The target is isochorismatase.

Target sequence: MSQGKLIYDIADFYAEIAAILRITTEELAEFESPQEAGVDSVRLLTLSEKWRKRGIDVSFMELAERPGFTAWWELLSARMPVTECEHP

Starting nanobody, numbered sequentially along the chain: QVQLQESGGGLVQPGGSLRLSCAASGSTDGIESMGWYRQVPGKERELVATINTEGETRFADSARGRFTISRGNAKNTVYLQMNNLKPEDTAVYYCWSLEIGDGWTFTWGQGTQVTVSS

Backbone model:
Amino acid sequence: MSQGKLIYDIADFYAEIAAILRITTEELAEFESPQEAGVDSVRLLTLSEKWRKRGIDVSFMELAERPGFTAWWELLSARMPVTECEHP
Amino acid sequence: QVQLQESGGGLVQPGGSLRLSCAASGSTDGIESMGWYRQVPGKERELVATINTEGETRFADSARGRFTISRGNAKNTVYLQMNNLKPEDTAVYYCWSLEIGDGWTFTWGQGTQVTVSS
Repeated sequence: MSQGKLIYDIADFYAEIAAILRITTEELAEFESPQEAGVDSVRLLTLSEKWRKRGIDVSFMELAERPGFTAWWELLSARMPVTECEHP
Repeated sequence: QVQLQESGGGLVQPGGSLRLSCAASGSTDGIESMGWYRQVPGKERELVATINTEGETRFADSARGRFTISRGNAKNTVYLQMNNLKPEDTAVYYCWSLEIGDGWTFTWGQGTQVTVSS
């Protein structure tokens, strides 16, 4: 059984953050945290809105209260919509 | 440490306007951005608006078009102008500031009540 198609994976997560910051994913990997990488309140709101449009219901406040990329990814993973990847 | 003082809340009729102010004091040199969130009791906190040191602003969908955010000349004060207020705007409005140094440091204000009711 396929594990269901997660259209959005961790590579997409980092790519989206890098795009908002206008840097490459390689450059983003040099930083230990979103704040080190320069994510500010405008970027936080932009990211939360983009993720919500994908069906990942996370808020600015939830991101603001969580330190680090790992905590963000865990939050997003828990909020991803169930996607049916096959039809009978 | 940063301290935040909100003011300007109150009771207003639907369609009315209020201007909230937030003054930051203390060690403010590291403040990168400021903004507002609101909370209705029993519901999740909702960001309303933010502004950074470069003057970029962004608004939650519920506030877009009716609210504006600006910084005062001293840079350590922000204002939220709220127009065409609706009963659903009733909430405690909190100012916040963000400092980016070794990490993120958010400071949250004490809140000011906005009540929109006839």

All structures and effects described here come from a structure prediction model rather than from measurement, and real binding may differ.

## Positions 56, 58 and 59

What do E56A, R58M and F59Y do together in the binder's CDR2?

The mutant is inferior by the score, and the model cannot place it reliably on the target. In the starting design, binder E56 forms a salt bridge with target R43, while binder R58 pairs with target E49, hydrogen-bonds to T46 and lies against L45. Binder F59 is peripheral. Removing both charges may cost the loop its polar anchors, though the individual effects cannot be separated.

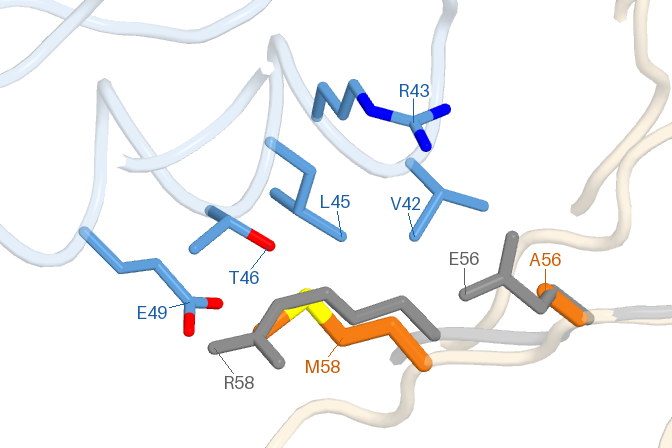
R58M and E56A near target V42, R43, L45, T46 and E49, with old side chains in gray, new ones in orange and target residues in blue. In every panel, a dashed line is a polar contact in that particular model; the discussion ignores those that don't recur across predictions.

## Position 103

How does G103Y in CDR3 compare with the starting design?

Predicted affinity is essentially unchanged, so the substitution is not kept. Both glycine and tyrosine only graze target Q35. The position seems to have room for a large ring but little surface for it to cover.

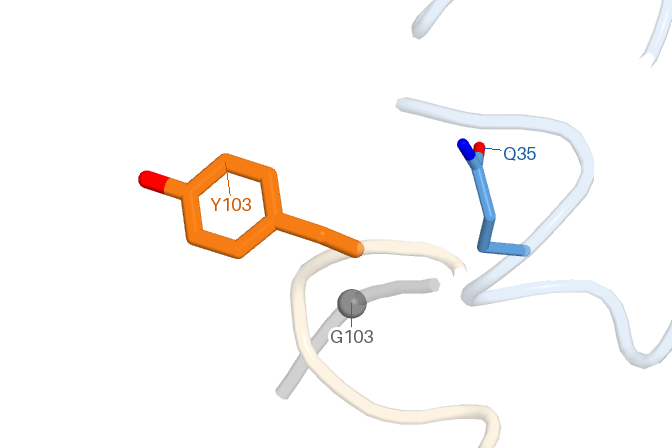
G103Y beside target Q35.

## Position 56

What happens with E56S alone?

Predicted affinity is lower, and the binding pose becomes uncertain. Binder E56 sits near the like-charged target D40, but any relief from removing that repulsion appears to be outweighed. Serine cannot form the salt bridge with target R43, and is probably too short to offer another contact in its place.

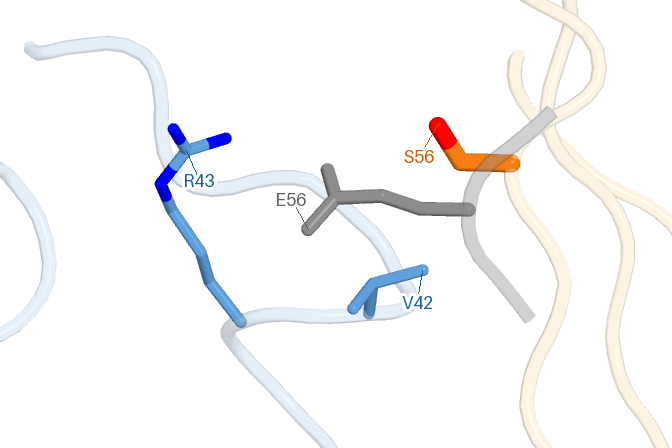
E56S with target V42 and R43.

## Positions 33, 52, 58 and 59

What is the effect of combining S33D in CDR1 with N52F, R58E and F59L in CDR2?

By the score this mutant is far inferior, with no dependable pose. In the starting design, binder S33 hydrogen-bonds to target S41, and binder N52 to target D40. Phenylalanine cannot make the latter bond, and the new acids could face repulsion from target D40 and E49. Any of these changes may contribute.

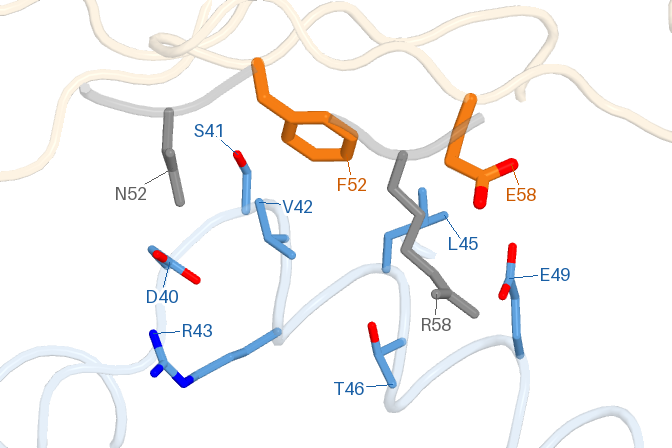
R58E and N52F alongside target D40, S41, V42, R43, L45, T46 and E49.

## Positions 32, 50, 56 and 96

How does the binder respond to E32L, T50G, E56Q and W96D?

Its predicted affinity is much lower, and the model settles on no clear complex. Binder T50 normally contacts target S41 and V42, and binder W96 rests on target S41 and F60. Glycine removes one side chain, while aspartate puts a charge where the other meets an aromatic ring. Both are plausible costs, as is losing the charge of binder E56; binder E32 has no consistent contact to lose.

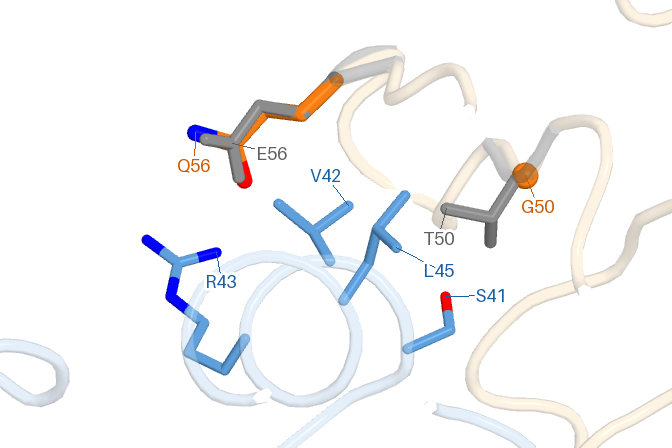
E56Q and T50G overlaid on the earlier pose, near target S41, V42, R43 and L45.

## Positions 32, 33, 52 and 98

What follows from E32L, S33A, N52T and L98Y?

The result is far inferior by the score and lacks a trustworthy pose, leaving the starting design as the current lead. Binder S33, N52 and L98 all meet the target around D40 and S41. Alanine removes a hydrogen-bonding hydroxyl and tyrosine adds bulk, so the fit there may be disturbed in several ways at once.

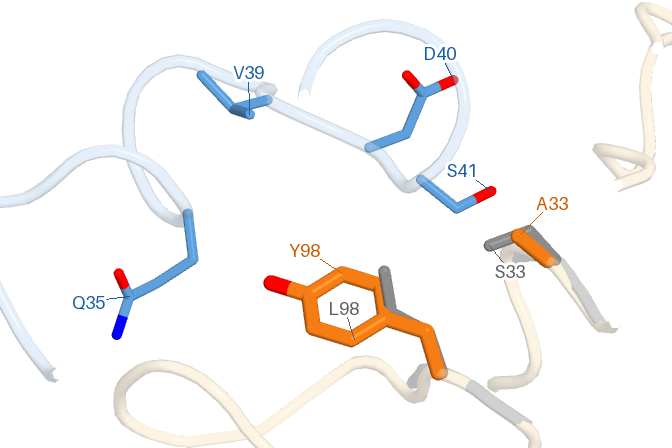
L98Y and S33A superimposed on the earlier pose, with target Q35, V39, D40 and S41.

## Position 104

What does W104Y do in CDR3?

Predicted affinity is higher, and this mutant becomes the current lead. Tryptophan occupies a pocket lined by target P34, Q35, V39, L44, A64 and W72, and hydrogen-bonds to the backbone of V39. Tyrosine keeps a bond to that backbone, presumably through its hydroxyl, and still presses against Q35, L44 and A64. It touches less of the pocket, so the gain may come from a smaller ring that seats more comfortably.

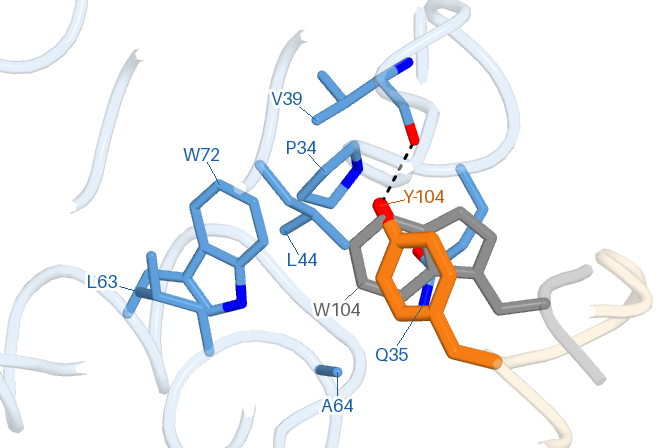
W104Y among target P34, Q35, V39, L44, L63, A64 and W72.

## Positions 33, 50, 100 and 106

How do S33E, T50R, I100Y and F106M fare on the current lead?

Predicted affinity is far lower, and the placement is unreliable. The small binder residues S33 and T50 hydrogen-bond to target S41, where long charged replacements may not fit. The mutant also alters binder I100, which lies on target Q35 and D40, and binder F106, which covers target F60, M61 and A64. No single cause can be picked out.

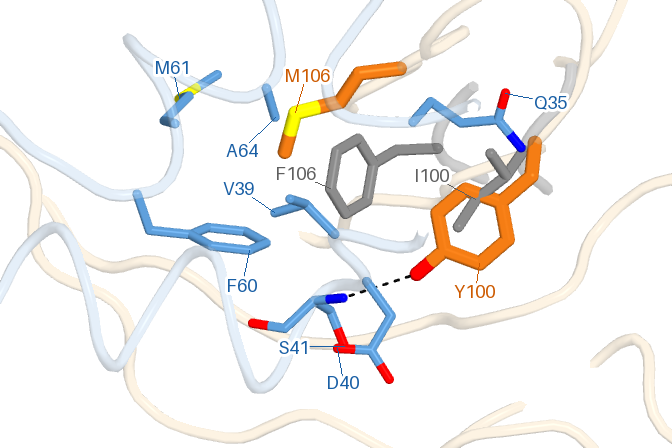
F106M and I100Y near target Q35, V39, D40, S41, F60, M61 and A64.

## Position 104 with isoleucine

What changes with Y104I?

The mutant is far inferior to the current lead by the score, and no convincing pose remains. Isoleucine is hydrophobic, but it is shorter than tyrosine, branched and unable to hydrogen-bond to the backbone of target V39. The pocket by target Q35, L44 and A64 probably needs the reach and flat shape of an aromatic ring.

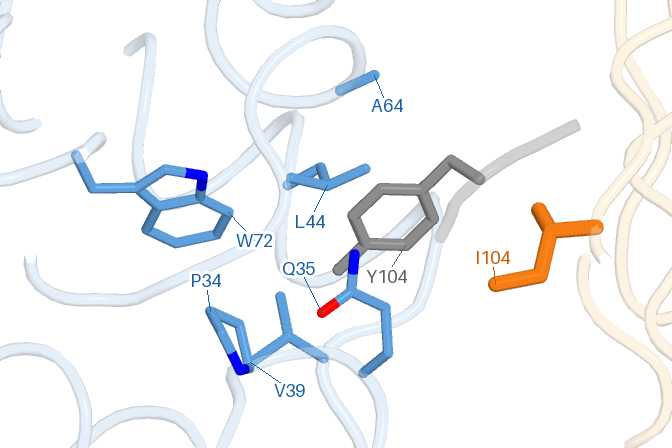
Y104I laid onto the earlier pose, among target P34, Q35, V39, L44, A64 and W72.

## Positions 57, 100, 101 and 104

Where do T57V, I100L, G101R and Y104F leave the design?

They leave it with much lower predicted affinity. Binder F104 still fills the pocket, even reaching target P67 and W72, but makes no hydrogen bond to V39. Binder L100 keeps target Q35 and loses D40, while binder V57 and R101 find no stable partners. The salt bridge from binder R64 to target E49 also disappears. With losses so scattered, the missing hydroxyl cannot be singled out.

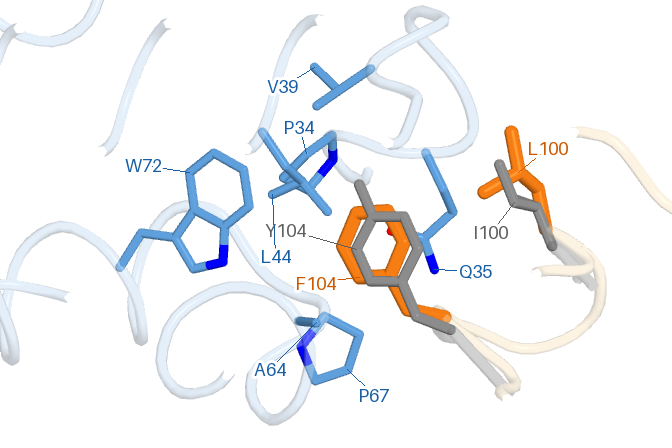
Y104F and I100L with target P34, Q35, V39, L44, A64, P67 and W72.

## Positions 52, 102 and 103

What comes of N52S, D102P and G103Y?

This combination is inferior by the score. Binder S52 gives up asparagine's hydrogen bond to target D40 and its close fit against V42, while binder P102 and Y103 merely brush target Q35. Binder E56 moves onto target V42, and binder T50 no longer nestles against S41. The CDR2 contacts may have loosened without enough compensation elsewhere.

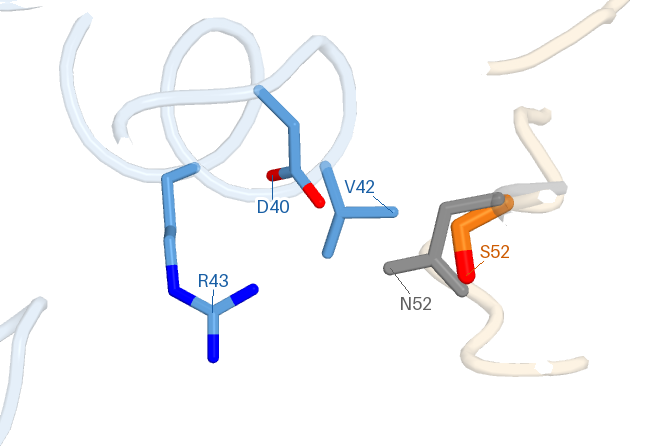
N52S beside target D40, V42 and R43.

## Positions 98, 100, 102 and 104

How does CDR3 take L98F, I100L, D102N and Y104F together?

Predicted affinity is sharply lower, and the model finds no firm pose. In the current lead, binder L98 lies against target S41, binder I100 against Q35 and D40, and binder Y104 in the pocket. Reshaping these neighbors together may upset how the loop sits, but without a pose the cause stays open.

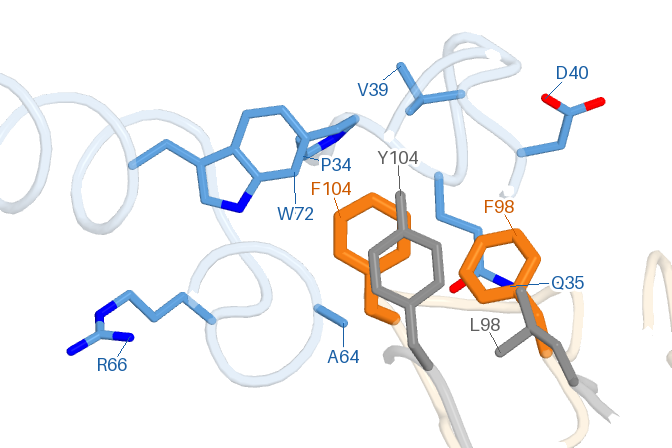
Y104F and L98F near target P34, Q35, V39, D40, A64, R66 and W72.

## Positions 52, 103 and 106

What results when N52S and G103Y are joined by F106V?

The mutant is superior by the score, and all three substitutions pass into the current lead. Binder V106 keeps target M61 and A64 but releases F60. Binder S52 loses the bond to target D40, and binder Y103 stays at the fringe of target Q35.

The interface also shifts: binder E32 now hydrogen-bonds to the side chain and backbone of target S41, while binder T50 leaves S41 and binder L47 leaves target F60. A smaller residue at 106 may allow this reseating. Since N52S and G103Y also appear in the inferior mutant with D102P, F106V is a likely contributor, though it is not tested alone.

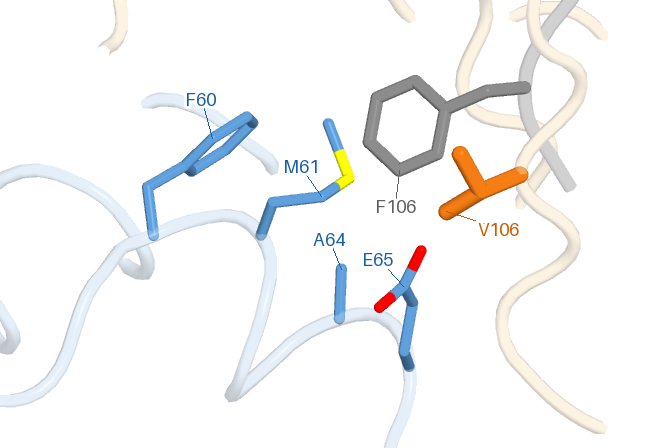
F106V against target F60, M61, A64 and E65.

## Position 56 with isoleucine

What difference does E56I make?

By the score the two designs are about level, and glutamate stays. In the current lead, binder E56 rests on target V42 and no longer pairs with R43. Isoleucine preserves that contact, and binder I100 picks up target Q35. In this pose, a side chain large enough to reach V42 seems to matter more than its charge.

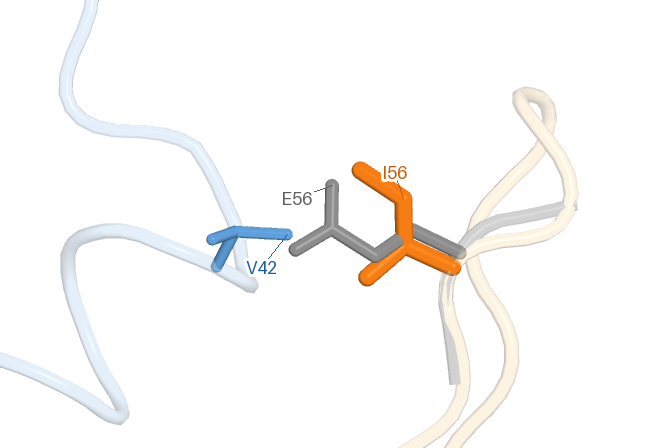
E56I next to target V42.

## Positions 52, 53, 58 and 102

What do S52T, T53I, R58H and D102P produce as a set?

Predicted affinity is higher, making this mutant the current lead. Binder H58 stays on target L45 but gives up arginine's bonds to T46 and E49, which appear dispensable here. Binder T52 only skims target S41 and V42, and binder I53 has no lasting contact. Binder P102 retains the backbone hydrogen bond to target Q35. These contacts do not explain the gain; proline might stiffen CDR3 in a useful shape, but no substitution can be credited separately.

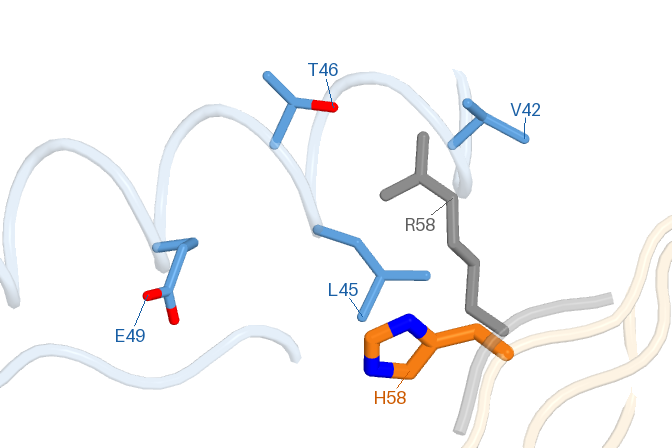
R58H near target V42, L45, T46 and E49.

## Position 56 with leucine

How does E56L compare with the current lead?

Predicted affinity hardly moves, and the substitution is not adopted. Leucine touches target V42 more lightly than glutamate does. As with isoleucine, extra hydrophobicity brings no evident benefit, suggesting a tolerant edge of the interface.

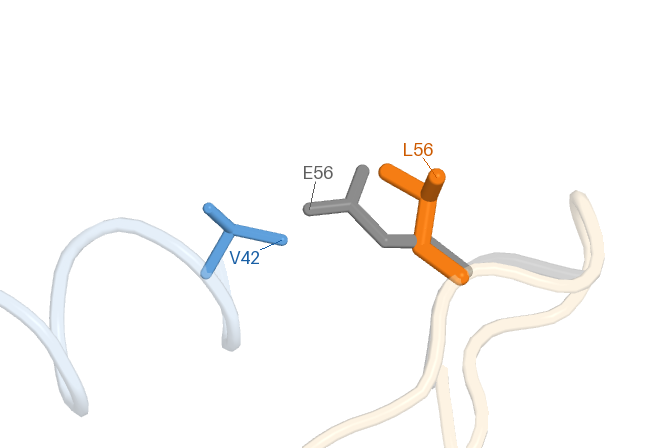
E56L beside target V42.

## Position 104 with phenylalanine

What does Y104F do by itself?

The mutant is comparable by the score, so tyrosine is retained. Phenylalanine loses the hydrogen bond to the backbone of target V39 and the contact with W72, but it lies against V39 and keeps Q35, L44 and A64. In this design, the ring appears to matter more than the hydroxyl. The large drops in the earlier mutants containing Y104F may therefore reflect their other substitutions or their different starting point.

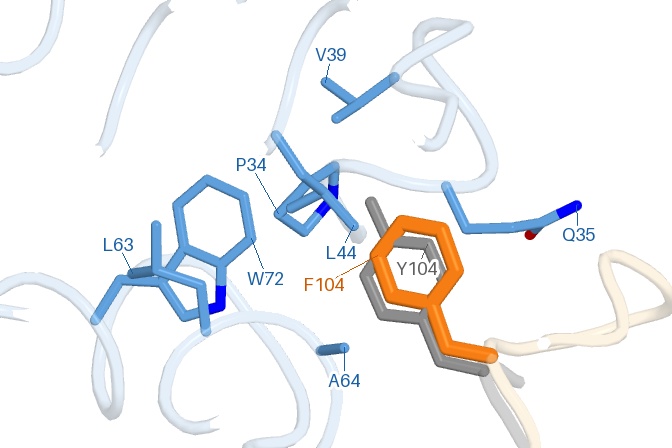
Y104F among target P34, Q35, V39, L44, L63, A64 and W72.

## The overall design

The best design carries N52T, T53I, R58H, D102P, G103Y, W104Y and F106V. It is far superior to the starting nanobody by the score, and its interface is modelled with confidence.

Its sequence is: QVQLQESGGGLVQPGGSLRLSCAASGSTDGIESMGWYRQVPGKERELVATITIEGETHFADSARGRFTISRGNAKNTVYLQMNNLKPEDTAVYYCWSLEIGPYYTVTWGQGTQVTVSS

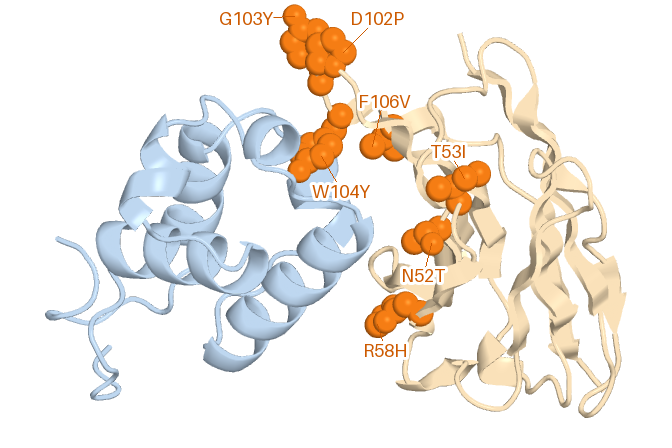
The final complex, with the target in pale blue, the binder in pale orange and side chains that differ from the start as orange spheres.

The predictions favor, most clearly, an aromatic ring at binder position 104, set among target Q35, L44, A64 and W72. Tyrosine is preferred to tryptophan and can bond to the backbone of target V39, while phenylalanine does about as well in the final design.

Beside that pocket, the favored design covers the helical patch at target F60, M61 and A64 with hydrophobic side chains: binder Y37, W96, W108 and a compact V106. Polar contacts flank it, with binder E32 bonding to target S41, the backbone of binder P102 to target Q35, and binder W108 to target E65. The aliphatic binder residues L98 and I100 lie on target S41 and D40. In CDR2, binder T50 and H58 rest on target L45, and position 56 accepts glutamate, isoleucine or leucine near target V42. The original salt bridges are not needed in this pose.

The predictions argue against isoleucine at binder position 104 and, in the starting pose, serine at 56. They also disfavor the combinations that put new charges at binder 33, 50 or 96, or aromatic bulk at 52, 98 or 100, although those substitutions are seen only in groups.